A phenylalanine stands out from a helix at the centre of this site, with small aliphatic residues around it and a strand edge alongside. It belongs to the target, an NAD-dependent epimerase/dehydratase domain-containing protein from the PVC group. All structures and binding outcomes here are computed predictions, and none has been measured.

Target sequence: MQWEGFLSYRVKVAKAGEAYTVIGYKGKQVRDQIHSADVVAAFLEFAANPRCGEVYNLGGGRANSASVLECLERLGDLLGRKVAWAYQEQARVGDHICYITNMAKFRRDFPNWRMEWSLERILRRMTLGEG

Starting minibinder, 94 residues: SILEALAEYLEKLSPRVREKIERLARFVEEPEASQEDLLSLFEEQRRDLDFEERLELFRAFGEMLAEWIRRRYGIPDTEIEVKRDEGGVSAVIR

Co-folded model of the target and the binder:
């Protein structure tokens, strides 16, 4: 089986009507998501006006973040049915429940860049094929 | 050329991804190439790829663009890194 991204795997399981296994953190772990088109657009903004010696982290930020359970709920709304899930307490050893990219530096230095792919738009594309 | 600078890296790519990135690399060196057209071509090149191939193409695109920036502006330390972590895909520009 080819490995898929966690978001892609959630969508695949939900569309198949299978139960998703939520592992640890009571399903409240939060991650941000960014579409490749928005990342490429950010690369191109930098390429047009490079900043020597700076480091920029790129991701979806707080606006494009969701918990596992929130993601499953949104998927259910898009599919018109509840996404079944089961909880497994045997969490990983890691203590980090939230991983959200801080985009403030990039947005300050490249104010013309805009995120065109909201999390909602990403999920609609992955579940319904809508752009 | 960008292709020559990245030859060792490109040889490690799957053949489908290598062909697609080679097309992108030739496009970016054209004098009339625009950012909008490059973005459109990138999206077209990824359309028929699976997730792992899309990630591979995305990383290769970052490498290609970093090399273009290094040549165009003379900035030898420029790097663009695409990362995968437990939250998904992200990137770092330096």
């Amino acid at each position: 089986m080819q490995w898929e991204g966690f978001l892609s795997y959630r969508v695949k399981v939900a569309k198949a009507g299978e139960a998703y296994t939520v592992i640890g953190y009571k399903g409240k772990q939060v991650r941000d998501q960014i579409h490749s088109a928005d990342v490429v657009a950010a690369f191109l903004e930098f390429a047009a006006n490079p900043r020597c010696g700076e480091v920029y982290n790129l991701g979806g930020g707080r606006a494009n973040s969701a918990s596992v359970l929130e993601c499953l709920e949104r998927l259910g709304d898009l599919l018109g049915r509840k996404v079944a899930w089961a909880y497994q307490e045997q969490a990983r050893v890691g203590d980090h429940i939230c991983y959200i990219t801080n985009m403030a530096k990039f947005r300050r230095d490249f104010p013309n860049w805009r995120m065109e792919w909201s999390l909602e738009r990403i999920l609609r594309r992955m579940t319904l094929g809508e752009g | 050329s960008i292709l020559e600078a990245l030859a060792e890296y490109l040889e490690k790519l799957s053949p489908r991804v290598r062909e697609k990135i080679e097309r992108l690399a030739r496009f970016v060196e054209e004098p009339e190439a625009s950012q909008e057209d490059l973005l459109s071509l990138f999206e077209e090149q990824r359309r028929d790829l699976d997730f792992e191939e899309r990630l591979e193409l995305f990383r290769a695109f970052g490498e290609m663009l970093a090399e273009w920036i290094r040549r165009r502006y003379g900035i030898p330390d420029t790097e663009i890194e695409v990362k995968r972590d437990e939250g998904g895909v992200s990137a770092v520009i330096r």

The binder's third and fourth helices cover the target helix from S36 to A48, where that phenylalanine, F43, sits. Its second strand pairs with the target's, binder A91 and I93 making backbone hydrogen bonds to target L58 and Y56. Each step alters the template, the best design so far.

The first step changes D to S at position 50 and I to Y at position 93, and scores far below the template. Binder D50, in a loop, has no lasting contact, whereas I93 nestles among target F43, F46, Y56 and L58. The variant cannot be placed reliably, so it is only an inference that tyrosine is too bulky or polar for this pocket.

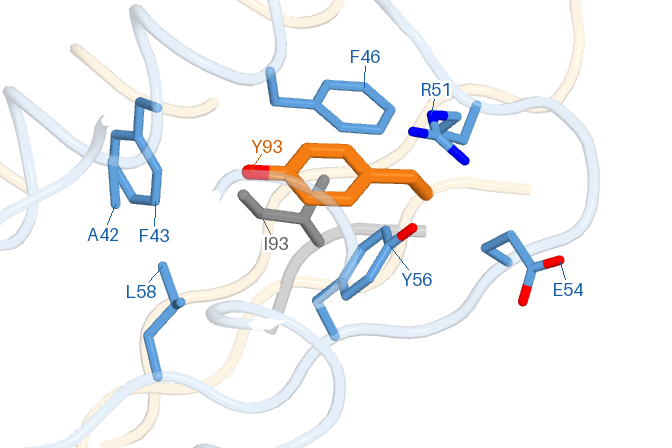
I to Y at position 93, overlaid on the earlier pose, with the old side chain gray, the new orange, and target residues including F43, F46, Y56 and L58 blue. Only one of the repeated predictions is pictured each time, with dashes for its possible hydrogen bonds; the text follows the consensus of the predictions, so the two can differ.

Changing F to W at position 58 and I to V at position 75 is predicted to destabilize the complex greatly. On the fourth helix, tryptophan keeps target S36 and V39 but loses V40 and F43. The shorter loop residue at 75 keeps target C52 and loses P50. Either loss of nonpolar contact could be responsible.

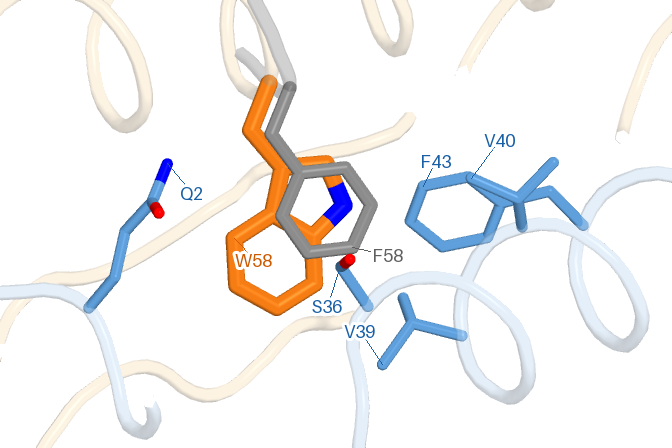
F to W at position 58, near target S36, V39, V40 and F43.

With Q to M at position 35 and R to E at position 46, both on the third helix, the design scores about level and the template stays. Methionine lies against target L44, as glutamine does. Position 46 trades a hydrogen bond to target S36 for contact with M1, suggesting that this bond is dispensable.

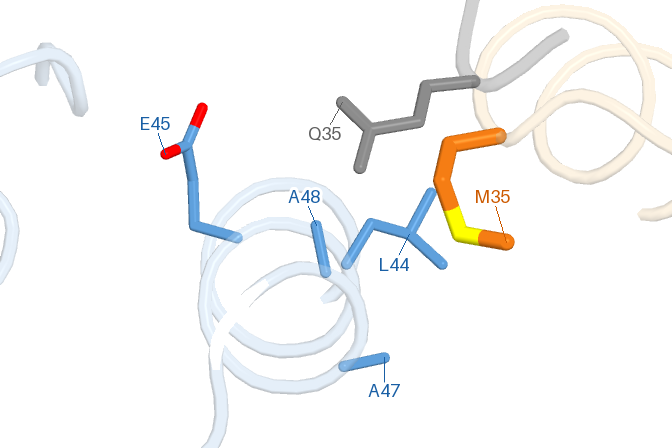
Q to M at position 35, beside target L44, E45, A47 and A48.

The next step, D to T at position 85 and I to L at position 93, scores above the template and replaces it. Loop position 85 has no persistent contact in either form. Leucine retains target F43, F46 and the backbone bond to Y56, and touches F106 in place of L58. A better pocket fit is plausible, though the two changes are not separated.

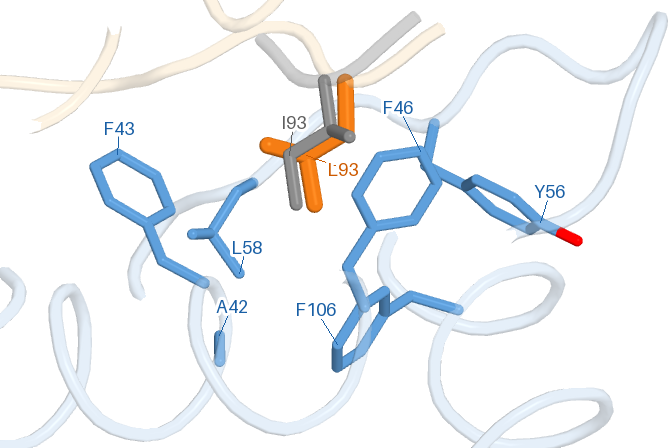
I to L at position 93, among target F43, F46, Y56, L58 and F106.

Y to V at position 73 with V to L at position 92 scores far below this new template. Binder Y73, on the fourth helix, hydrogen-bonds to the backbone of target A47 and A48. Valine still meets target P50 but has no hydroxyl to offer the helix end. That loss seems the likelier cause, since binder L92 merely settles against target V55, which V92 grazes.

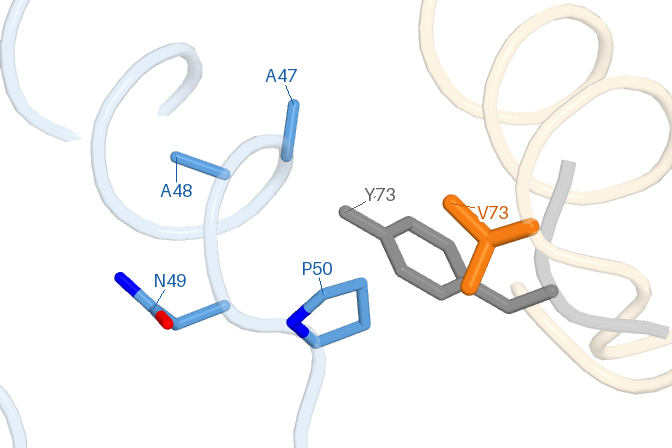
Y to V at position 73, by target A47, A48, N49 and P50.

Changing F to L at position 51 and G to M at position 62, both on the fourth helix, is predicted to destabilize the complex severely. Leucine gives up the ring's contacts with target W3 and E4. Methionine reaches target F43, but binder F61, W68 and I69 lose target F43, A47 and F46 respectively. Although other contacts form, added bulk at 62 may disturb the seating of the helix.

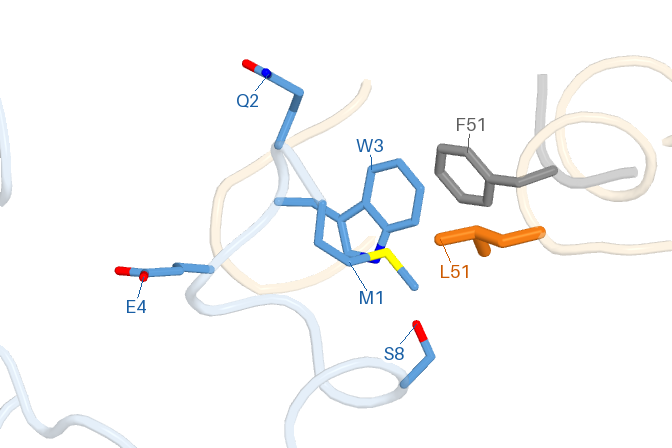
F to L at position 51, near target W3, E4 and S8.

I to L at position 69 and R to W at position 94 together score far below the template. Binder I69 joins the fourth helix to target F46, A47 and P50, while the strand residue R94 rests on target V55. No dependable arrangement emerges for the variant, so contacts cannot explain the drop.

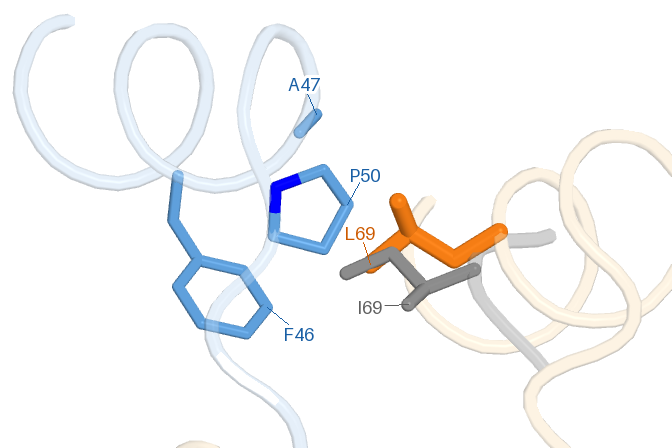
I to L at position 69, with target F46, A47 and P50.

For F to L at position 58 with G to R at position 62, the prediction is a large destabilization. Leucine holds target V39 but releases S36 and V40. Arginine only brushes target F43, and binder F61 again loses that ring. A long, charged side chain probably suits this nonpolar spot poorly.

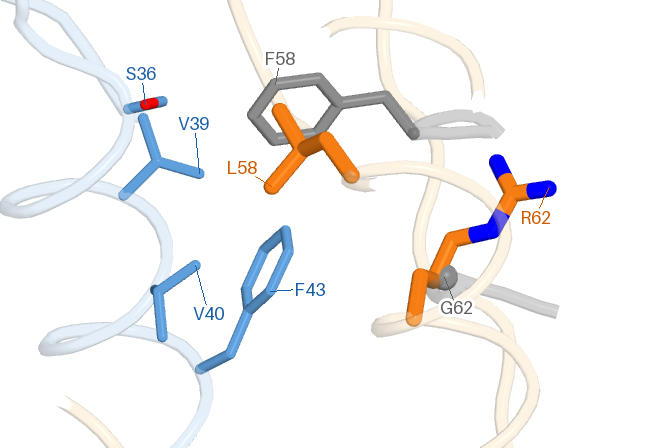
F to L at position 58 and G to R at position 62, facing target S36, V39, V40 and F43.

Changing R to A at position 46 and E to P at position 86 is predicted to stabilize the complex, and both changes enter the template. Alanine drops the hydrogen bond to target S36 and touches M1. Proline forfeits a salt bridge with target R31 but lies against R31 and Y99, and binder T85 now reaches Y99 too. Proline's restricted backbone may steady this loop.

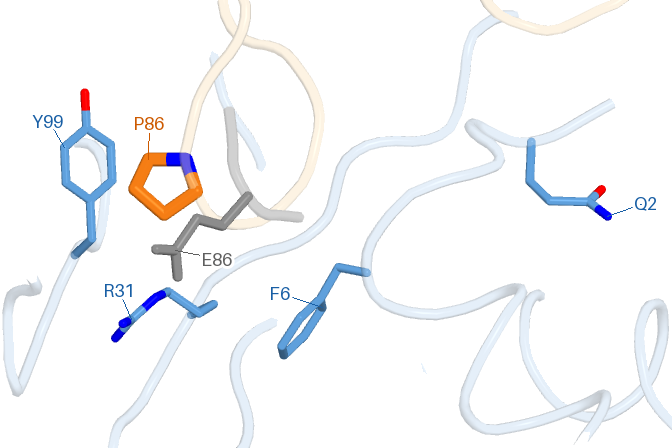
E to P at position 86, near target F6, R31 and Y99.

E to L at position 43 with F to L at position 58 scores above the template and is carried forward. On the third helix, binder L43 makes nonpolar contact with target A37, which glutamate only skims. The smaller residue at 58 keeps target S36 and V39 but loses W3, V40 and F43, while binder R54 gains a hydrogen bond to S36. Since leucine is acceptable here, arginine at 62 probably caused the earlier drop, although the templates differ.

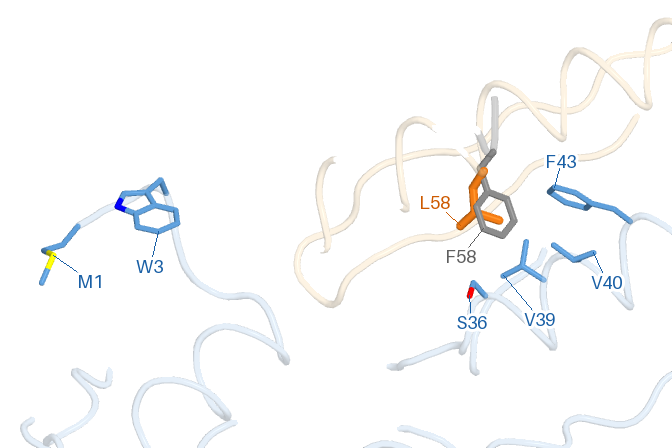
F to L at position 58, near target W3, S36, V39, V40 and F43.

Q to K at position 35 and F to V at position 51 leave predicted stability much the same, and neither is kept. Lysine exchanges a hydrogen bond to the backbone of target L44 for a salt bridge with E45. Valine touches target W3 instead of F6, and binder R54 leaves S36. A ring at 51 thus appears optional, which casts further suspicion on the earlier methionine at 62.

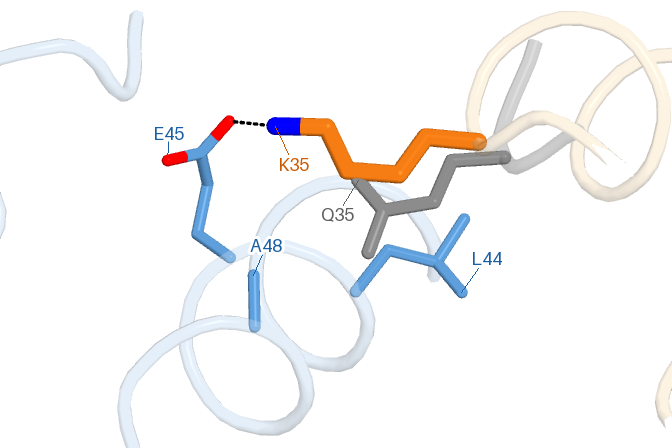
Q to K at position 35, beside target L44, E45 and A48.

The step of L to R at position 43 and F to V at position 61 roughly ties with the template, which stands. Arginine scarcely reaches target A37, though binder F42 picks up A37 and S36. Valine, on the fourth helix, keeps target V40 and loses F43. The gains may offset the losses, and evidently losing this F43 contact need not be costly.

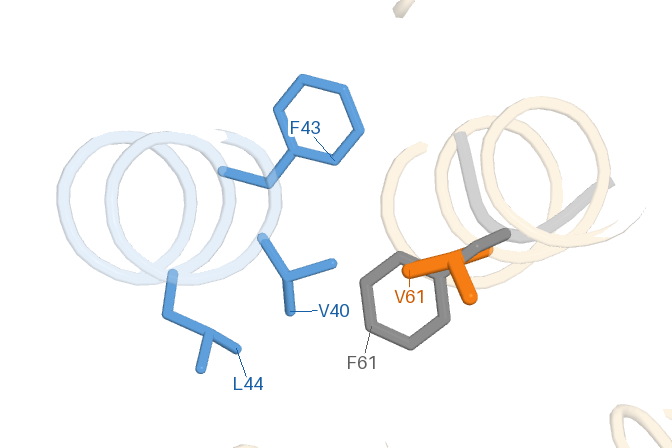
F to V at position 61, opposite target V40, F43 and L44.

Changing P to I at position 86 and L to K at position 93 is predicted to destabilize the complex. Isoleucine retains target R31 but not Y99. Lysine lies outside the pocket, just grazing target E54 and V55, and the backbone bonds to target Y56, L58 and Q33 disappear. The cost of burying a charge is a likely reason for the strands parting.

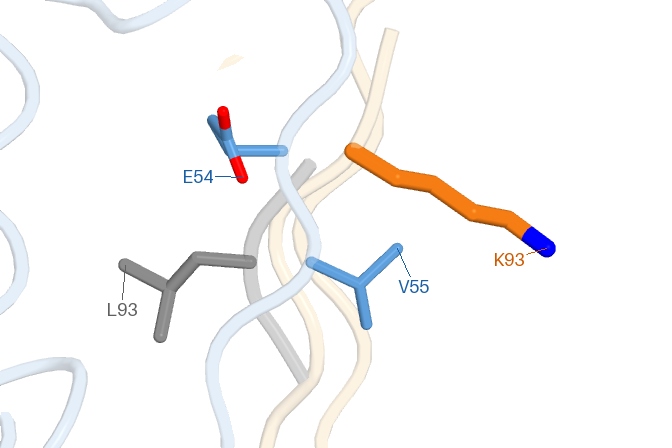
L to K at position 93, with the old binder overlaid on the new pose, near target E54 and V55.

Q to E at position 35 with L to Q at position 58 makes little predicted difference and is not adopted. Glutamate stays against target L44 without the hydrogen bond. Glutamine loses target V39 but keeps S36, which binder F42 now also touches. The nearby serine may make a polar residue tolerable here.

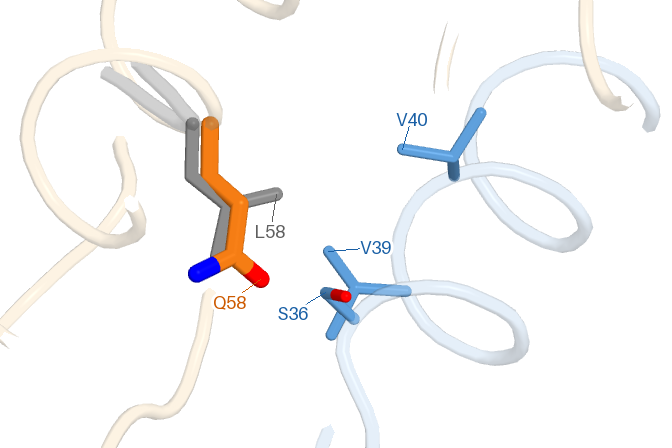
L to Q at position 58, by target S36, V39 and V40.

With Q to N at position 35 and L to V at position 93, the design scores on a par with the template, which is retained. Asparagine's amide preserves the hydrogen bond to target L44. Valine no longer reaches target L58 but keeps F43, F46 and the backbone bond to Y56, so a smaller aliphatic group seems sufficient.

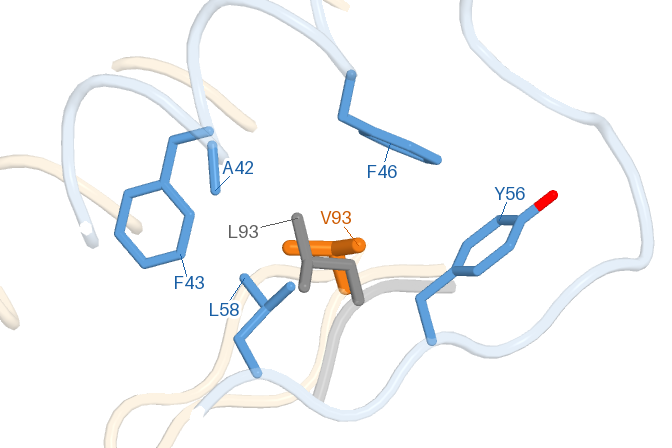
L to V at position 93, among target F43, F46, Y56 and L58.

L to A at position 39 and L to N at position 43 are together predicted to be about neutral, and the template holds. Alanine loses target A37 and only skims V40, while asparagine still meets A37. This stretch of the third helix appears not to need large nonpolar groups.

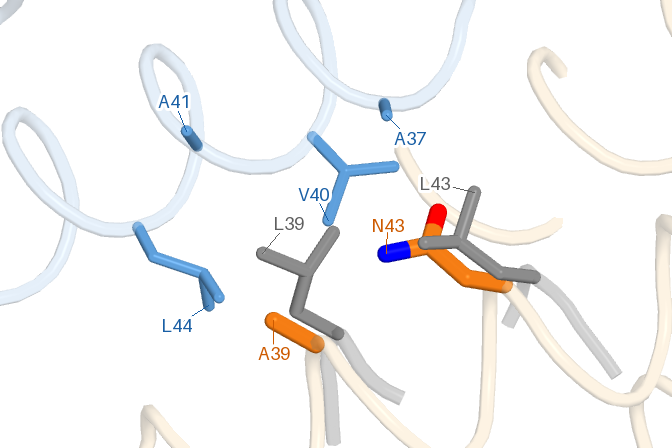
L to A at position 39 and L to N at position 43, facing target A37, V40, A41 and L44.

The best design therefore carries L43, A46, L58, T85, P86 and L93. It scores far above the start, and its interface is predicted with confidence.

Final sequence: SILEALAEYLEKLSPRVREKIERLARFVEEPEASQEDLLSLFLEQARDLDFEERLELLRAFGEMLAEWIRRRYGIPDTEIEVKRTPGGVSAVLR

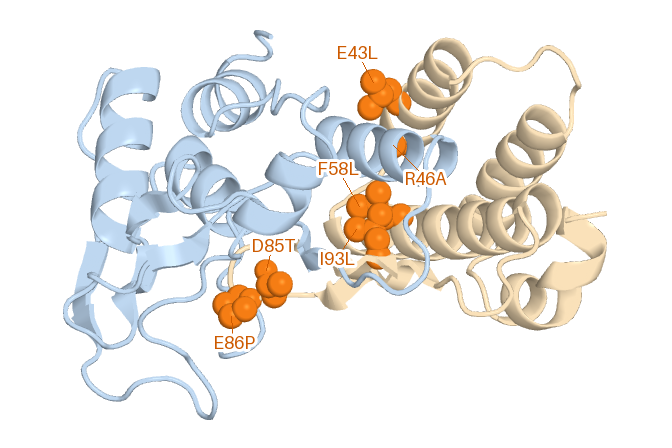
The final complex, with the target pale blue, the binder pale orange and side chains that differ from the start as orange spheres.

The predictions favor a binder that covers target F43, F46 and their helix with nonpolar side chains, here L65, I69, I80, V82, A91 and L93, while pairing a strand with target Y56 and L58. Binder position 93 suits an aliphatic residue such as leucine or valine. Tyrosine is favored at 73, where it bonds to the end of the target helix, as is glycine at 62. The best design also sets T85 and P86 against target Y99. Binder positions 35, 39, 43, 51 and 61 tolerate some variety, and 58 accepts leucine or glutamine.

The changes to avoid appear to be tyrosine or lysine at 93, long side chains at 62 and loss of the tyrosine at 73. Tryptophan at 58 with valine at 75 is also disfavored, as is leucine at 69 with tryptophan at 94. Because changes always come in pairs, each single-position preference remains an inference.